# Reshaping an antibody against a Spo0E family phosphatase

The starting design is an antibody Fv that sits against the helices of an aspartyl-phosphate phosphatase Spo0E family protein from Sulfobacillus. All structures and binding changes here are computational predictions, unconfirmed by measurement.

Target: MMSPLKSVAEYHRAIERIRILQGVLDTLAKMKGNMDPDVLAVSQEIDLYIVRVQQYWQSQCQKGAM

Starting design: VH: EVQLVQSGAEVKKPGESLKISCKASGYTFNIDFTGWVRQMPGKGLEWMGIILPVSGKTRYSPSFQGQVTISADKSISTAYLQWSSLKASDTAMYYCAREDRLSFIVVYWGQGTLVTVSS VL: DIQMTQSPSSLSASVGDRVTITCQASQDILNYLNWYQQKPGKAPKLLIYDANKLQTGVPSRFSGSGSGTDFTLTISSLQPEDIATYYCQQDKDRLLFTFGQGTKVEIK

Predicted structure:
Amino acid sequence: MMSPLKSVAEYHRAIERIRILQGVLDTLAKMKGNMDPDVLAVSQEIDLYIVRVQQYWQSQCQKGAM
Amino acid sequence: EVQLVQSGAEVKKPGESLKISCKASGYTFNIDFTGWVRQMPGKGLEWMGIILPVSGKTRYSPSFQGQVTISADKSISTAYLQWSSLKASDTAMYYCAREDRLSFIVVYWGQGTLVTVSS
Amino acid sequence: DIQMTQSPSSLSASVGDRVTITCQASQDILNYLNWYQQKPGKAPKLLIYDANKLQTGVPSRFSGSGSGTDFTLTISSLQPEDIATYYCQQDKDRLLFTFGQGTKVEIK
Repeated sequence: MMSPLKSVAEYHRAIERIRILQGVLDTLAKMKGNMDPDVLAVSQEIDLYIVRVQQYWQSQCQKGAM
Repeated sequence: EVQLVQSGAEVKKPGESLKISCKASGYTFNIDFTGWVRQMPGKGLEWMGIILPVSGKTRYSPSFQGQVTISADKSISTAYLQWSSLKASDTAMYYCAREDRLSFIVVYWGQGTLVTVSS
Repeated sequence: DIQMTQSPSSLSASVGDRVTITCQASQDILNYLNWYQQKPGKAPKLLIYDANKLQTGVPSRFSGSGSGTDFTLTISSLQPEDIATYYCQQDKDRLLFTFGQGTKVEIK
């Protein structure tokens, strides 16, 4: 469903977005609780980007980029 | 498909308040940034600021800090740009813009809202 | 913040001409540089992202190059529909984007 990251620039944008959302998640979870729909949505979005980052590294190893 | 639909053109007098809107459709509004861009008549594009609707957190360009208010209503997928007291120098086209969720590059633009402030 | 300076501010060229627009950043932005086209009365449209990558649906006569602080947009053969103002934009600062002042391209 979600397309893979295609470049180092996309990878770095994803890393920065994860970092920003993790800060937001921490604040929201403290204020609203772990089961709040907004907290769950942010957590799910972070997980999506983490998977894309992991898949990018996997594809770089397979292509011999390391 | 992501679409951004802005409220209609406004003709106002100096000192009046104004709130213009940008309604998003086609994907999740709450967890992506929405930005606002000013274009004065005959001038270039100026980034004004952004909001993350899920938290309500905003970040303004220095030139716009304290000059406008950016807000959002998550329940209707709408971002707002607001002036408490318009000046003639606020006459401009205003665009809302959003990133593509996967690339994080600004790709989606509203059609623009022309604001004219004159006596 | 990161300032973006475009050159020239305007130019006039004939159909078929090669057109080059430059953009300079006040600090190193790696390849986090995008180019937008804005036709009169319309919202901006993304042309080039990551300095040199062509957005889907954009004609191949458009290309981008550069990294660091110096970037170039090239139109290999200017067409009548390319009459527009072109803006560079940095997104290295994820919370404070900035645009160049724009380059207006006209047909002689």

Heavy and light chain residues carry the prefixes H: and L:, and unprefixed residues belong to the target. Numbering runs sequentially along each chain.

CDR-H3 and the light chain gather around Arg13 and Arg17, with CDR-H3 also reaching Glu45, Tyr49 and Arg52. CDR-H2 rests on a hydrophobic patch formed by Val24, Leu28 and Val42. Each design is compared with the reference, the best design so far.

## H:L102E/L:Y32F

Swapped into the starting design, H:L102E/L:Y32F is predicted to boost binding. H:Glu102 keeps the leucine's contact with Met2 and backbone hydrogen bond to Arg52, gives up packing on Arg52, and adds hydrogen bonds to the side chain and backbone of Ser3. L:Phe32 adds His12 to the tyrosine's contacts with Ala9 and Arg13, and L:Asp50 no longer sits close to the like-charged Glu10. Either replacement could be responsible, and both enter the reference.

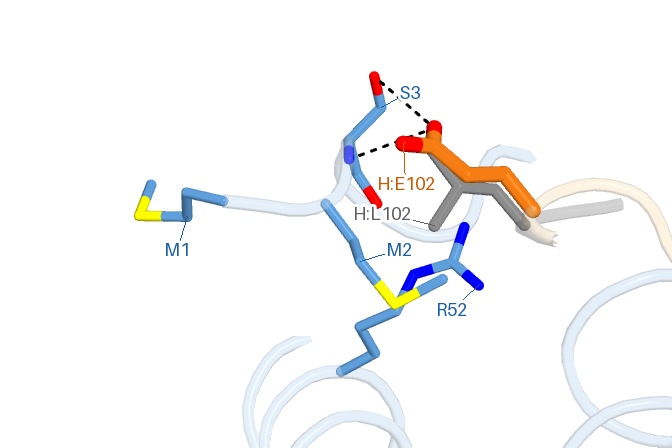
H:L102E near Met1, Met2, Ser3 and Arg52, with the old side chain gray, the new one orange and target residues blue. Only one of the repeated predictions is pictured each time, with dashes for its possible hydrogen bonds; the description keeps to bonds found in a majority of the models.

## L:F32I/L:D91R

Following L:F32I/L:D91R, the modelled complex is less stable. Isoleucine only grazes Ala9, His12 and Arg13, where the ring lay against all three. L:Arg91 loses the aspartate's salt bridge to Arg13 and brings a positive charge toward it. Both changes plausibly loosen the hold on that arginine, and neither is kept.

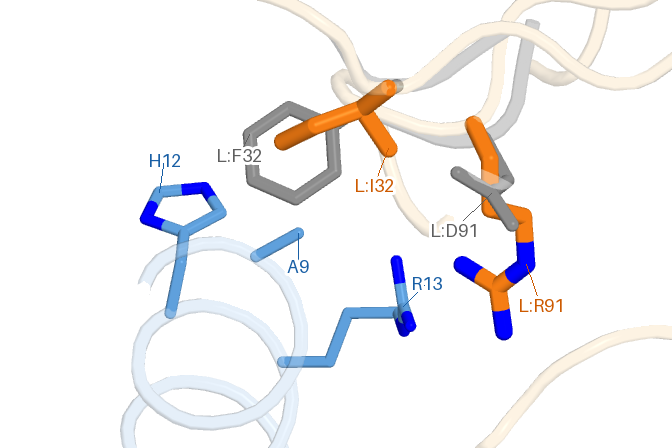
L:F32I/L:D91R beside Ala9, His12 and Arg13.

## H:D32E/H:F104I

The H:D32E/H:F104I variant, modelled with the target, appears to be a weaker binder. The longer acid at H:32 remains near Glu45, leaving that repulsion unresolved. H:Ile104 still touches Arg13, Arg17 and Tyr49 but loses Ala14, suggesting it fills the site less fully than phenylalanine. The reference stands.

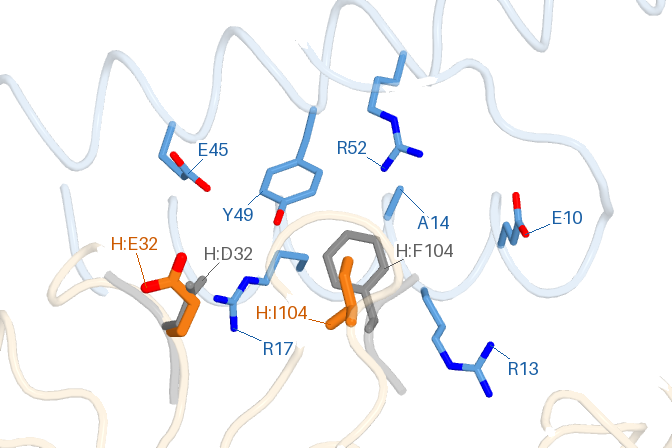
H:D32E/H:F104I with Arg13, Ala14, Arg17, Glu45 and Tyr49.

## H:F33L/H:F104R

Introducing H:F33L/H:F104R impairs predicted binding. H:Phe33 lay against Arg17 and Ile20, whereas leucine merely brushes Ile20. H:Arg104 gains a hydrogen bond to Tyr49, but loses Ala14 and puts a positive charge beside Arg17. Lost packing and repulsion may both contribute, and the pair is dropped.

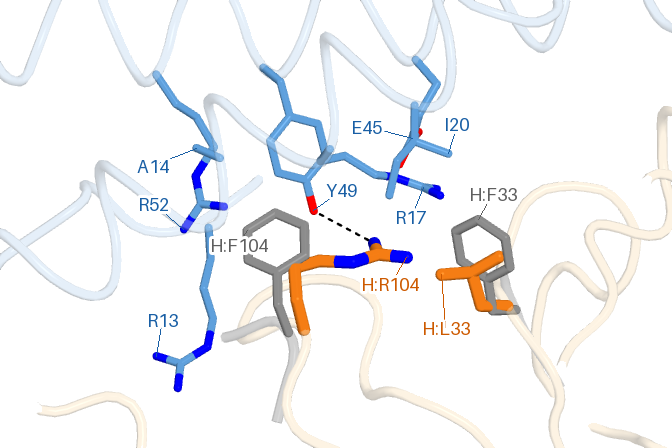
H:F33L/H:F104R among Arg13, Ala14, Arg17, Ile20 and Tyr49.

## H:L52V/H:S55T

After H:L52V/H:S55T, the complex is predicted to be far less stable. H:Val52 touches Val24 as leucine did, and H:Thr55 adds Val24 to the serine's contact with Leu28. These contacts do not explain so large a decline. The reference is unchanged.

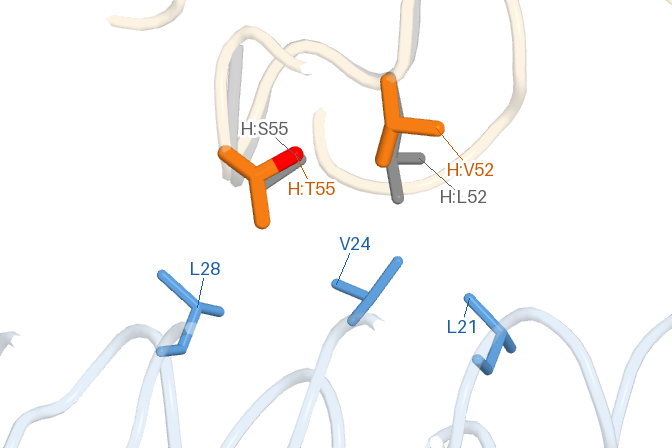
H:L52V/H:S55T beside Leu21, Val24 and Leu28.

## H:F33L/H:V54K

The H:F33L/H:V54K variant looks like a much weaker binder in the model. It settles into no reliable pose, so its new contacts are unknown. It removes the ring from Arg17 and Ile20 and replaces a valine nestled against Leu28, Asp38 and Val42. Lysine may fit that largely hydrophobic spot poorly despite the nearby acid. Neither replacement is kept.

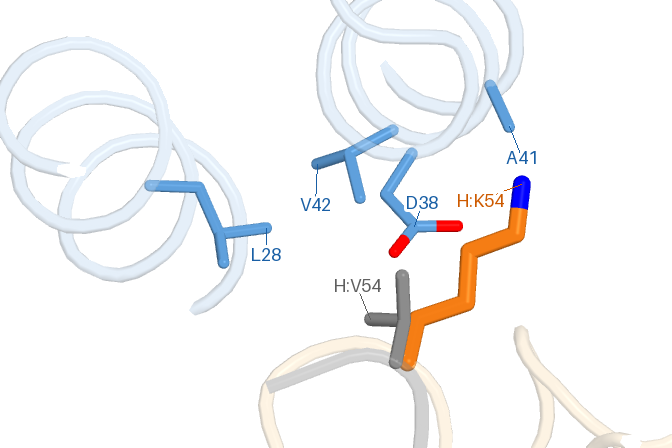
H:V54K laid onto the reference pose, with Leu28, Asp38, Ala41 and Val42.

## H:F29N/H:I105L

Placed in the reference, H:F29N/H:I105L is expected to boost binding. H:Phe29 had no consistent target contact, and asparagine only skims Glu45. H:Leu105 touches Arg13 more lightly than isoleucine did. Nearby, H:Ile31 gains contact with Leu21, so a shift in CDR-H1 may help, though the replaced residues' own contacts explain little. Both replacements are carried forward.

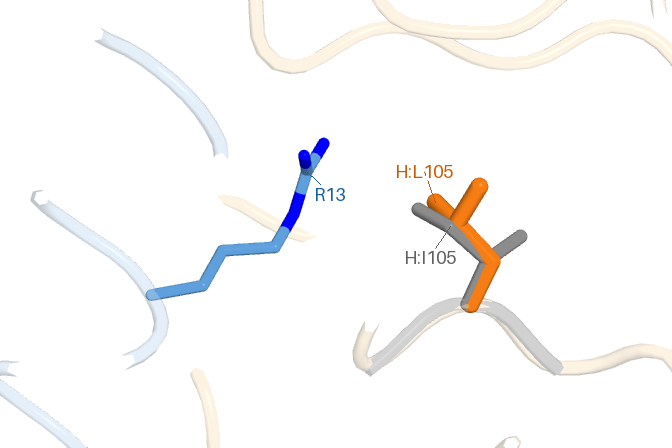
H:I105L next to Arg13.

## H:L52F/H:R101K

Following H:L52F/H:R101K, the computed complex is less stable. H:Lys101 preserves the salt bridge to Glu45 and backbone hydrogen bond to Tyr49, but loses Met2. H:Phe52 reaches Ile20 as well as Val24, while H:Phe33 loses both Arg17 and Ile20, perhaps crowded out by the new ring. H:Asp32 gains a salt bridge to Arg17, apparently too little to compensate. The reference stays.

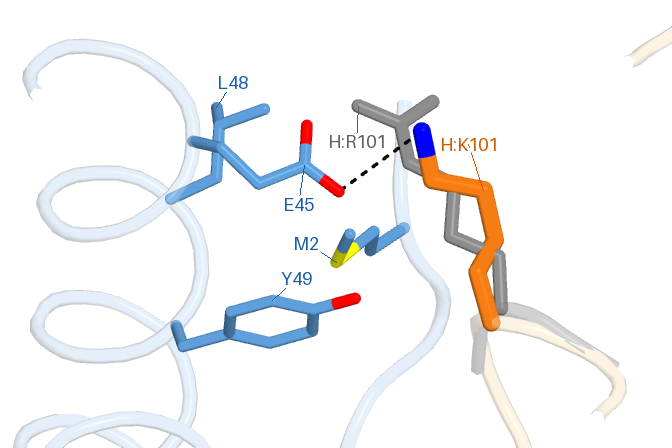
H:R101K with Met2, Glu45, Leu48 and Tyr49.

## H:L52F/H:S55D

Modelled with the target, H:L52F/H:S55D seems to bind more weakly. H:Phe52 trades Val24 for Ile20, and again H:Phe33 loses its packing as H:Asp32 pairs with Arg17. H:Asp55 touches Val24 as well as Leu28, placing a charge on a hydrophobic surface, which is probably costly. The pair is set aside.

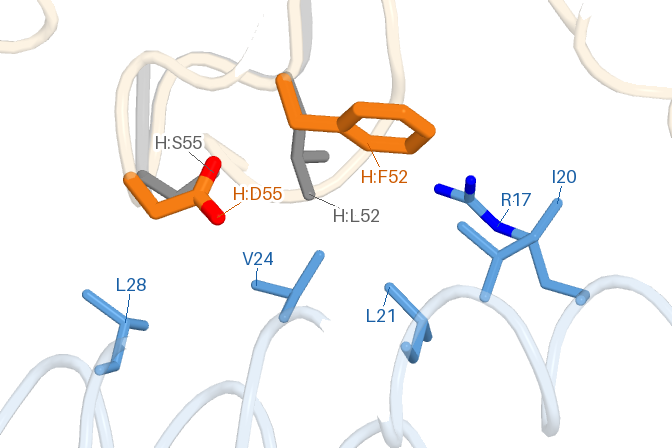
H:L52F/H:S55D near Arg17, Ile20, Val24 and Leu28.

## H:R101N/H:E102D

The H:R101N/H:E102D change sharply impairs predicted binding. The short, neutral H:Asn101 loses the Glu45 salt bridge and Tyr49 hydrogen bond, and only grazes Met2. H:Asp102 keeps the glutamate's hydrogen bonds and gains a salt bridge to Arg52, but loses Met2. The losses seem to outweigh the new charge pair, and neither replacement is kept.

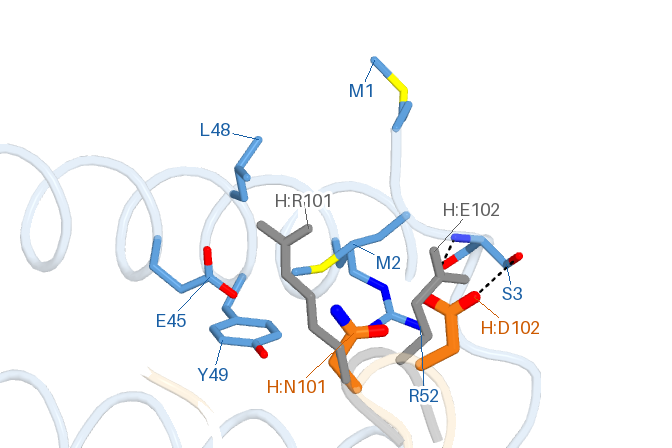
H:R101N/H:E102D with Met2, Ser3, Glu45, Tyr49 and Arg52.

## H:V54I/H:S103T

With H:V54I/H:S103T, the modelled complex is about equally stable. H:Ile54 keeps Asp38 and Val42 but loses Leu28, and H:Ile31 loses Val42. Threonine at H:103, like serine, hardly reaches Glu10 and Arg13. These conservative replacements appear tolerated together, but the reference remains.

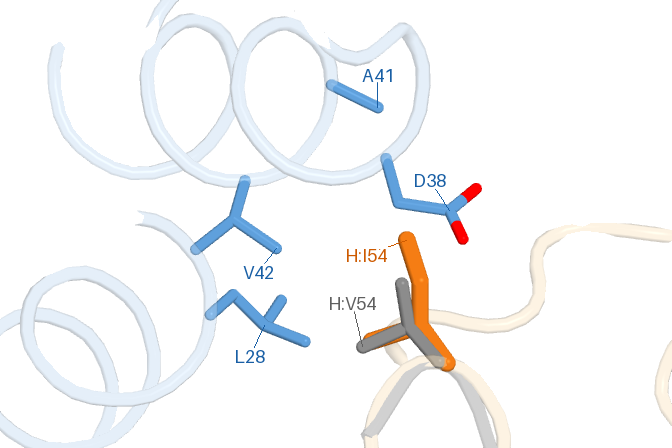
H:V54I against Leu28, Asp38, Ala41 and Val42.

## L:K53F/L:F97Y

The L:K53F/L:F97Y variant is seemingly a weaker binder in the model. Lysine and phenylalanine at L:53 both just brush Ser7, and neither ring at L:97 consistently meets the target. H:Arg101 gains some packing on Glu45, so the contacts leave the decline unexplained. Both replacements are discarded.

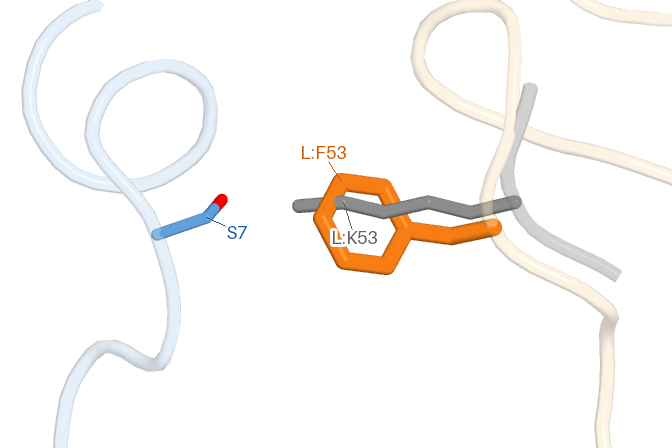
L:K53F near Ser7.

## H:L52F/L:R94F

Swapped into the reference, H:L52F/L:R94F is predicted to impair binding severely. H:Phe52 touches Ile20 and Val24, with the same H:Phe33 losses and H:Asp32 salt bridge as before. L:Phe94 removes a positive charge near Arg13 and Arg17, but abandons the arginine's packing on Arg13 and Glu16 for Ile20. That packing may be worth more than the repulsion costs. The reference holds.

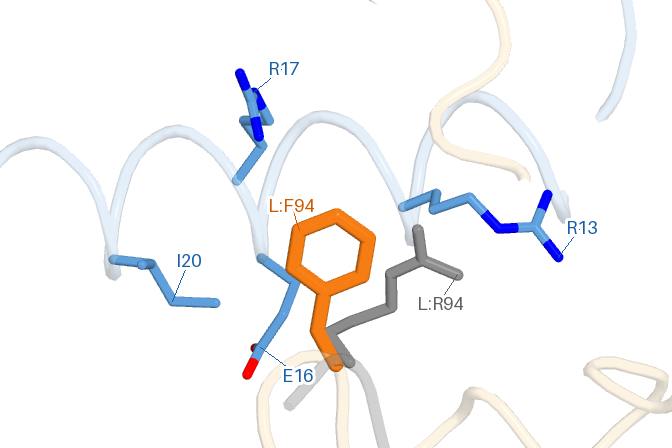
L:R94F with Arg13, Glu16, Arg17 and Ile20.

## H:R101Y/L:D91L

Following H:R101Y/L:D91L, the computed complex is much less stable. H:Tyr101 retains Met2 and the backbone bond to Tyr49 but cannot form the Glu45 salt bridge. L:Leu91 loses the salt bridge to Arg13 and makes no lasting contact. H:Asp32 pairs with Arg17, but losing two charge pairs, plus some packing at H:Ile31 and H:Ser55, probably dominates. Neither replacement is kept.

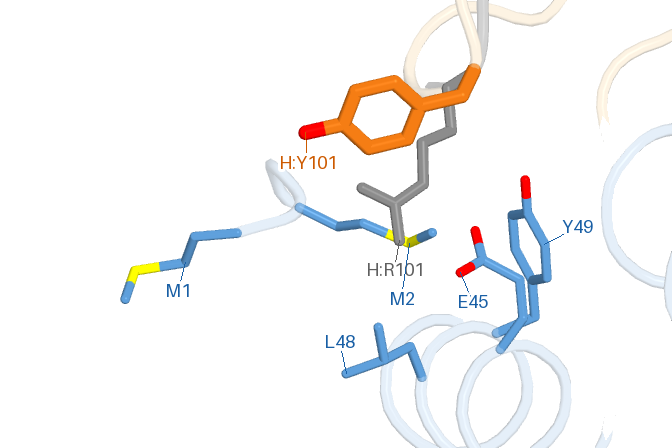
H:R101Y with Met2, Glu45, Leu48 and Tyr49.

## H:F104D/L:R94W

The modelled H:F104D/L:R94W variant appears to be a far weaker binder. H:Asp104 forms salt bridges to Arg17 and Arg52 and a hydrogen bond to Tyr49, but gives up packing on Arg13, Ala14 and Tyr49. L:Trp94 trades Arg13 and Glu16 for Arg17 and Ile20. H:Arg101 and H:Glu102 also lose Met2, and H:Arg101 its bond to Tyr49. Complementary charge seems a poor substitute for close fit here, and the pair is dropped.

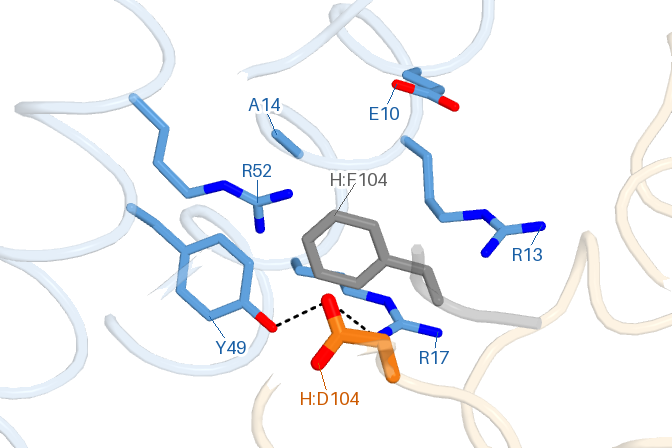
H:F104D among Arg13, Ala14, Arg17, Tyr49 and Arg52.

## What this target wants

The best design carries H:F29N/H:L102E/H:I105L/L:Y32F. Its predicted binding is far better than the starting design's, with moderate confidence in the modelled interface.

Final design: VH: EVQLVQSGAEVKKPGESLKISCKASGYTNNIDFTGWVRQMPGKGLEWMGIILPVSGKTRYSPSFQGQVTISADKSISTAYLQWSSLKASDTAMYYCAREDRESFLVVYWGQGTLVTVSS VL: DIQMTQSPSSLSASVGDRVTITCQASQDILNFLNWYQQKPGKAPKLLIYDANKLQTGVPSRFSGSGSGTDFTLTISSLQPEDIATYYCQQDKDRLLFTFGQGTKVEIK

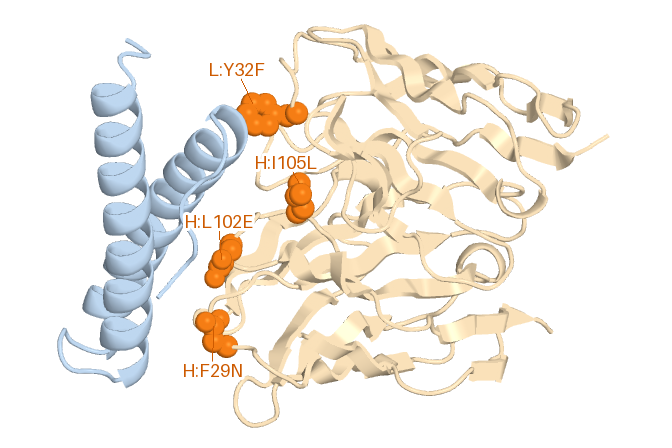
The final complex, with the target pale blue, the binder pale orange and side chains that differ from the start as orange spheres.

Because replacements came in pairs, individual preferences are inferences. Around Arg13 and Arg17, the predictions favor both rings and acids: phenylalanine at H:33, H:104 and L:32 for packing, with L:Asp50, L:Asp91 and H:Glu99 supplying salt bridges. Arginine is favored at H:101, spanning Met2 and Glu45, and at L:94 despite its positive neighbors. Glutamate at H:102 suits Met2 and Ser3. The hydrophobic patch favors modest aliphatic side chains: H:Ile31, H:Leu52 and valine or isoleucine at H:54.

The predictions argue against charges on that patch, a ring at H:52 that may crowd H:Phe33, breaking the salt bridges to Arg13 and Glu45, and trading aromatic packing at H:104 for charge.